A binder for this site on the DNA N-6-adenine-methyltransferase of Haemophilus phage HP1 faces a mixed chemical problem. The surface is largely helical, with hydrophobic side chains lying among charged and polar ones, so covering a greasy patch also means accommodating its water-loving neighbours. Here the binder is a nanobody, changed one mutation at a time. All structures and effects on binding described below are computed, and none has been measured.

The target sequence is: MMTKSNTKKSDKDLWATPWWVFHYAEQYFNIKFDLDTCAMEHNTKVKNFITPEQNTLTADWQGRYCWMNPPYSNPLPFVLRAISQSVLHNKTVVMLLNVDGSTKWFDMCVRNAKEIVYITNSRIPFINNETGEETDQNNKPQMLVLFEPKAPYGSLKSSYVSLHEMKEKGMLQ

The starting nanobody is: EVQLVESGGGLVQPGGSLRLSCAASGFTIDDYVISWVRQAPGKGLEWIGRIFFGVLIEYNPSLKSLVTISRDNSKNTLYLQMNSLRAEDTATYYCAKDGLGFYLRYFSEEDMDYWGQGTTVTVSS

Predicted complex (target, then binder):
Amino acid sequence: MMTKSNTKKSDKDLWATPWWVFHYAEQYFNIKFDLDTCAMEHNTKVKNFITPEQNTLTADWQGRYCWMNPPYSNPLPFVLRAISQSVLHNKTVVMLLNVDGSTKWFDMCVRNAKEIVYITNSRIPFINNETGEETDQNNKPQMLVLFEPKAPYGSLKSSYVSLHEMKEKGMLQ
Amino acid sequence: EVQLVESGGGLVQPGGSLRLSCAASGFTIDDYVISWVRQAPGKGLEWIGRIFFGVLIEYNPSLKSLVTISRDNSKNTLYLQMNSLRAEDTATYYCAKDGLGFYLRYFSEEDMDYWGQGTTVTVSS
Repeated sequence: MMTKSNTKKSDKDLWATPWWVFHYAEQYFNIKFDLDTCAMEHNTKVKNFITPEQNTLTADWQGRYCWMNPPYSNPLPFVLRAISQSVLHNKTVVMLLNVDGSTKWFDMCVRNAKEIVYITNSRIPFINNETGEETDQNNKPQMLVLFEPKAPYGSLKSSYVSLHEMKEKGMLQ
Repeated sequence: EVQLVESGGGLVQPGGSLRLSCAASGFTIDDYVISWVRQAPGKGLEWIGRIFFGVLIEYNPSLKSLVTISRDNSKNTLYLQMNSLRAEDTATYYCAKDGLGFYLRYFSEEDMDYWGQGTTVTVSS
């Protein structure tokens, strides 16, 4: 009998976002992030971070400008958390997510974000935490999603950046 | 028919605890945004917290330490656990279903399409 579990947490936990993605987001949105909401000590982009054990879905977020690269196996609660932190706690949140237009969490992004930046013409080469090498095994496109407090509903801005341009601009730091 | 029925209210001494229930019928609670709201005598509505699609619970920050929201999907029922009750927690407690859960925002009673009848909690020595 096949088990119902379809999680591959260890594989996803082994991959890190390249620094130039994070730096591009800071430059493009004119933000200095002060909290990484989903990180471990070895892969955090910000000194101040929330671990899986601390659980970003329930912990108090001690930051104003928040970076979130959540687990991709079940993004919905993290998307809802980011929106609620923006609305209820006056925080700016930038998420890095796959593009998957048929999902409920994508619909929630479209309805509640101020801006979505689609990354075009290739896919982010996530970094293997054990080897430090980039991978070309990513089979989905990504987007940056900006939630800002008091953004007017229905005012979504859709923007596009090629992966090459993102890397070029993010590496100038 | 969509219905929400609160129960579990009553008289309790200060420092006591109560668990309120909100039994839902005609819809599945995990498909919607459901809120707990209370109204003290002579006061307006005060939002306590809400559950989004069964996957995220949010609380009014001023009440977060006093309450816990949970659910039992087999009974299609939402719960509100209240501890260390004070006289100021005397109120009628309602559960309400959001009809337009596409945009996440502050609680607005105009967005609720169905309300329960309420259950009254009295905290008195």

Residues are numbered sequentially along each chain, without an antibody numbering scheme. Each trial is made from, and compared with, the best design so far, called the template.

What happens on changing F to R at position 102, in the binder's CDR3 loop? The design ranks worse, and F stays. F102 rests against target R111 and makes a backbone hydrogen bond to target N112. Arginine keeps both contacts, reaches target M108 and forms a salt bridge with target D107. However, it also brings a positive charge close to R111, and that repulsion may outweigh the added contacts.

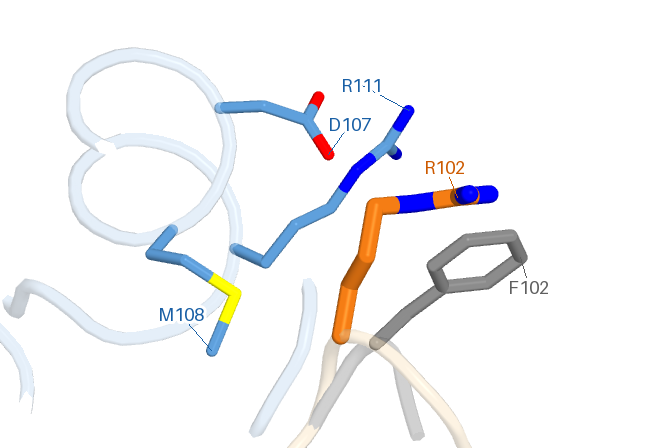
The mutation F to R at position 102, with the old side chain in gray, the new one in orange, and target D107, M108 and R111 in blue. The close-ups each come from a single predicted structure, whose polar contacts are dashed; the text counts only contacts that most of the models share.

How does F to E at position 53, in CDR2, fare? The modelled interaction gets weaker, so the template is unchanged. The binder's phenylalanine lies against target L80 and K104, whereas the glutamate variant cannot be placed on the target with confidence. A nearby lysine might seem to invite an acid, but much of its side chain is hydrocarbon. Together with L80, it probably offers a surface better suited to a nonpolar ring.

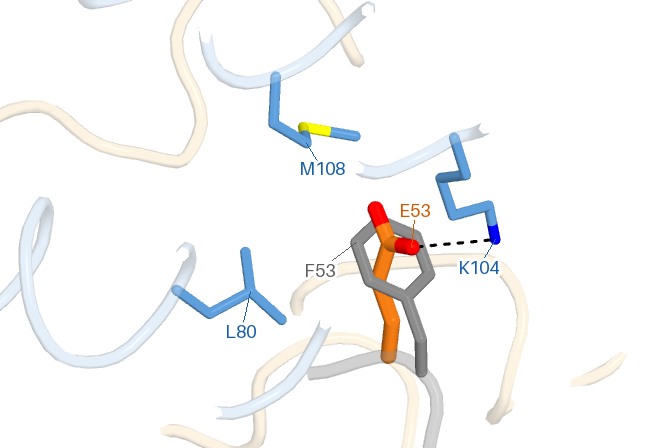
F to E at position 53, shown with target L80, K104 and M108.

What does E to Y at position 58, also in CDR2, do? It ranks far worse and is dropped. Binder E58 sits against target S84 and hydrogen bonds to it. With tyrosine there, no reliable bound arrangement emerges. Tyrosine can hydrogen bond too, but its bulky, neutral ring is apparently a poor substitute for a carboxylate on a flexible arm.

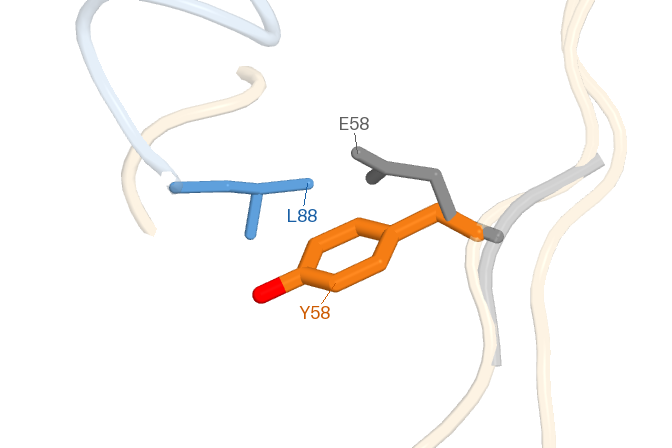
E to Y at position 58, with the old binder laid onto the new pose and target L88 drawn.

What follows from F to L at position 102? This design ranks better and becomes the template. Leucine preserves the contact with target R111 and the backbone hydrogen bond to N112, and it also touches target M108. Elsewhere, binder E58 now meets target L88. The arginine variant makes these same additions, so they cannot ensure an improvement, though leucine may benefit from making them without a positive charge.

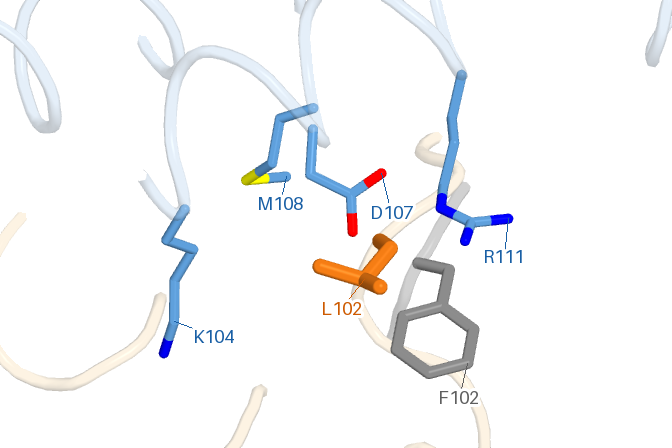
F to L at position 102, shown with target K104, D107, M108 and R111.

How does the design respond to Y to L at position 106, in CDR3? It ranks about the same, and the template keeps Y. The tyrosine leans on target L88, while leucine touches both V87 and L88. Other contacts shift in both directions: binder L104 gains target L80, for example, while binder F53 loses target K104. Either side chain seems able to cover this hydrophobic spot.

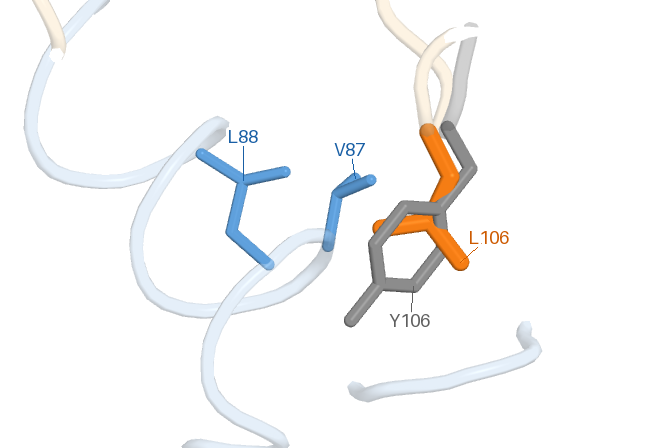
Y to L at position 106, shown with target V87 and L88.

What is the effect of L to R at position 56, in CDR2? The modelled interaction gets far weaker, and the mutation is discarded. Binder L56 nestles among target L57, L80 and R81, but the arginine variant has no dependable placement. A likely reason is that two leucines offer a charge no compensation for lost water, while R81 would repel it.

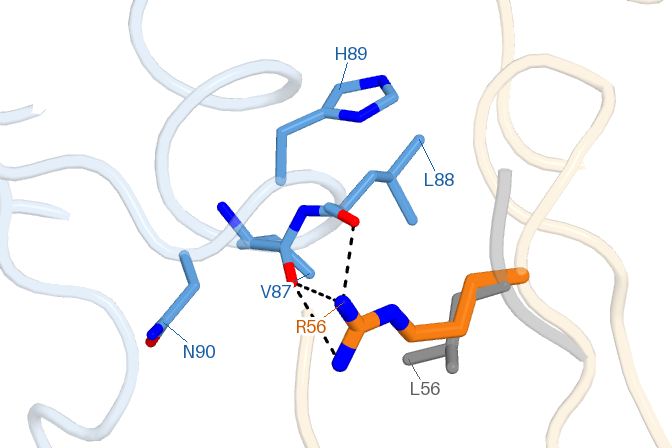
L to R at position 56, with the old binder laid onto the new pose and target V87, L88, H89 and N90 drawn.

Where does F to Q at position 52, in CDR2, leave the design? The modelled interaction gets stronger, and Q52 joins L102 in the template. Phenylalanine touches target L80, and glutamine trades that contact for a hydrogen bond to target S84. In CDR3, binder Y103 gains contact with target R111 and binder R105 with target Y153, although L102 leaves target M108 and Y103 loses a hydrogen bond to the backbone of target A151. Pairing an amide with the serine hydroxyl plausibly helps, and the CDR3 shifts may contribute too.

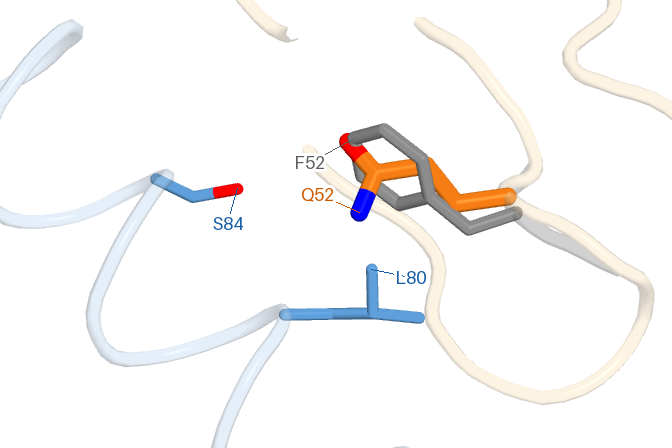
F to Q at position 52, shown with target L80 and S84.

What comes of R to T at position 50, in CDR2? The result ranks slightly better, so T50 is carried forward. The arginine only grazes target S84 and V87, and threonine makes no consistent contact with the target. Meanwhile, binder Y106 settles against those same residues. The small gain may therefore be indirect, with a shorter side chain leaving room for the tyrosine.

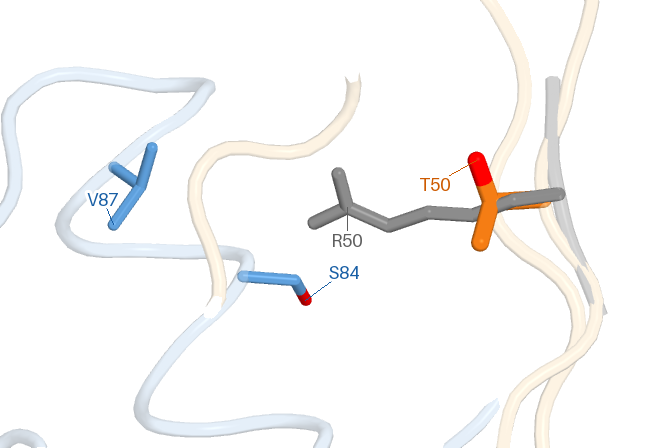
R to T at position 50, shown with target S84 and V87.

In this template, what does L to F at position 102 do? The ranking is essentially unchanged, and L stays. Both residues contact target R111 and keep the backbone hydrogen bond to N112, while elsewhere binder V55 loses touch with target P77. Leucine's earlier advantage does not reappear, and the contacts do not clearly explain why. A preference seen in one template need not hold in another.

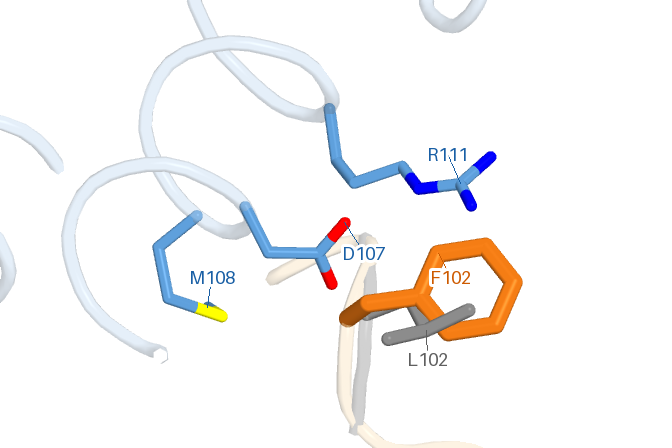
L to F at position 102, shown with target D107, M108 and R111.

How does L to F at position 104, in CDR3, compare with the template? It ranks worse and is not kept. Binder L104 fits against target I83 and M108, with backbone hydrogen bonds to target N112 and Y153. Phenylalanine retains all of this and reaches target L80 as well. However, binder F53 loses target M108, binder E58 loses target L88, and framework K64 comes near the like charge of target R81, though it gains a hydrogen bond to the backbone of target T58. The larger ring may fit locally at the cost of disturbing the wider interface.

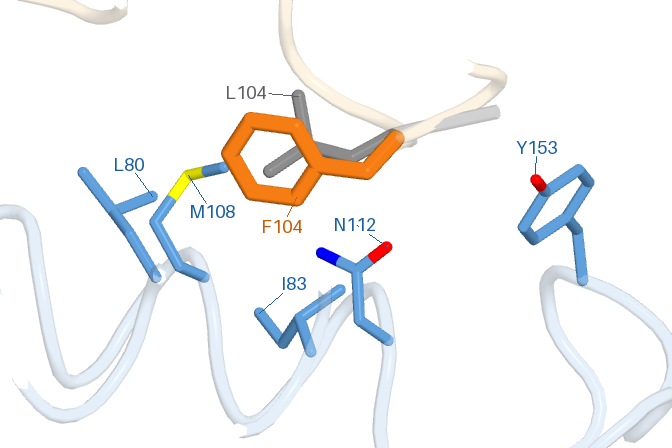
L to F at position 104, shown with target L80, I83, M108, N112 and Y153.

What about E to Q at position 58? The modelled interaction becomes far weaker, and E remains. In this template, binder E58 forms a salt bridge with target R81, hydrogen bonds to S84 and lies against S84 and L88. The glutamine variant yields no trustworthy complex. Since glutamine is nearly the same size and can still hydrogen bond, this trial points to the negative charge as the important feature, which also fits the tyrosine result.

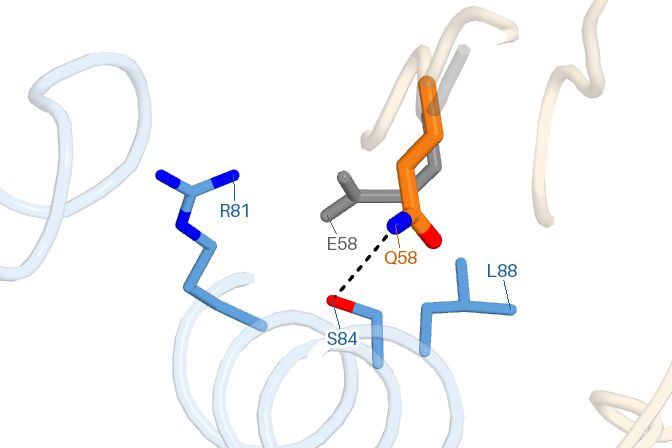
E to Q at position 58, shown with target R81, S84 and L88.

What happens with L to G at position 102? The design ranks about level with the template, which keeps L. Glycine hardly reaches target R111, and the backbone hydrogen bond from this position to target N112 disappears, as does the one from binder L104 to target Y153. In exchange, binder G101 makes a backbone hydrogen bond to R111, and binder Y103 bonds to the backbone of target G154. The loop appears able to compensate, suggesting that a side chain at 102 is dispensable.

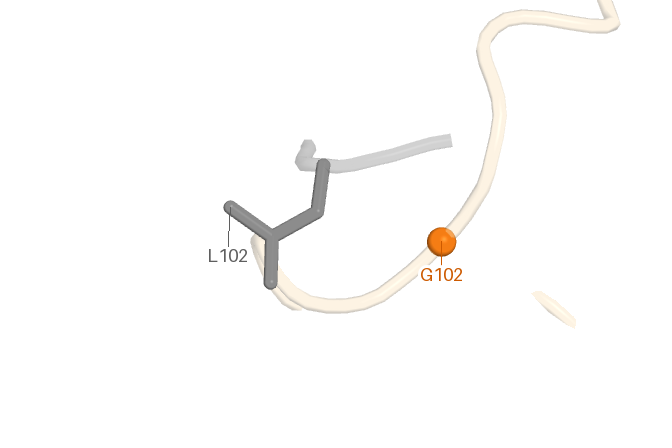
L to G at position 102, with the old binder laid onto the new pose.

And how does L to R at position 102 turn out? It ranks slightly worse, leaving the template as it is. Unlike leucine, this arginine only brushes target R111 and lacks the backbone hydrogen bond to N112. Binder Y103 loses R111, and binder L104 loses target I83 and its bond to Y153, though there are gains, including a backbone hydrogen bond from binder L100 to R111. Arginine falls behind in both templates tested, perhaps because a positive charge is awkward near R111, although the similar loop changes with glycine make the cause uncertain.

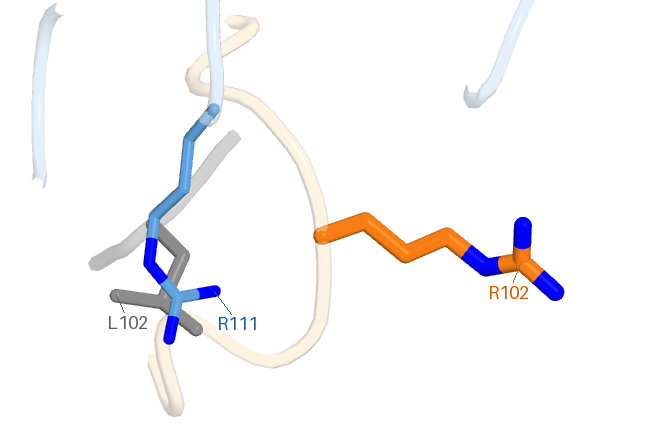
L to R at position 102, with the old binder laid onto the new pose and target R111 drawn.

What does F to E at position 53 do in the present template? The design ranks far worse, and F is retained. Binder F53 now lies against target M108 as well as L80 and K104, while glutamate again leaves the binder's placement uncertain. Both trials at this position suggest that a carboxylate cannot stand in for the ring on this largely nonpolar patch.

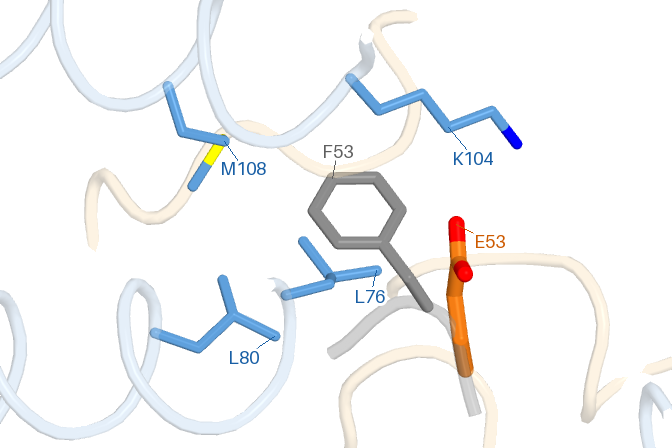
F to E at position 53, shown with target L76, L80, K104 and M108.

The best design overall carries R to T at position 50, F to Q at position 52 and F to L at position 102. It ranks far better than the start, and its interface is predicted with confidence.

Its sequence is: EVQLVESGGGLVQPGGSLRLSCAASGFTIDDYVISWVRQAPGKGLEWIGTIQFGVLIEYNPSLKSLVTISRDNSKNTLYLQMNSLRAEDTATYYCAKDGLGLYLRYFSEEDMDYWGQGTTVTVSS

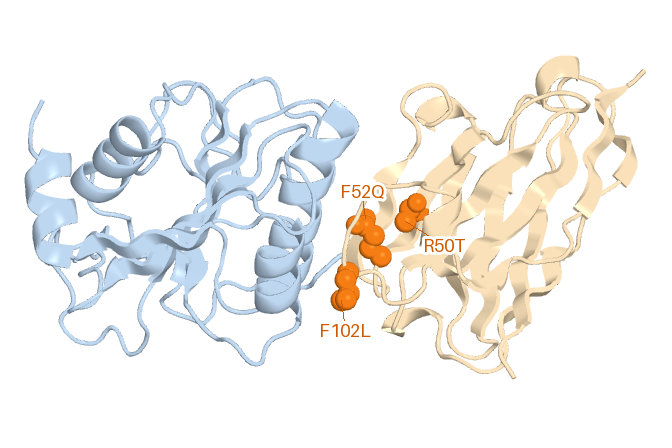
The whole final complex, with the target in pale blue, the binder in pale orange and the side chains that differ from the start as orange spheres.

For this target, the predictions favor hydrophobic coverage with well-placed polar partners. In CDR2, that means nonpolar F53 and L56 around target L80, a negatively charged E58 facing target R81 and S84, and a hydrogen-bonding Q52 beside S84. The short T50 is mildly preferred to arginine. In CDR3, they favor leucine at 104 against target I83 and M108, with its backbone bonded to N112 and Y153. Position 106 accepts tyrosine or leucine, and in the final template position 102 accepts leucine, phenylalanine or glycine. Binder W47, V55, Y103 and R105 add packing, and K64 forms a salt bridge with target D60, but their importance is untested. The predictions argue against glutamate at 53, arginine at 56 or 102, a bulkier ring at 104, and removing the negative charge at 58.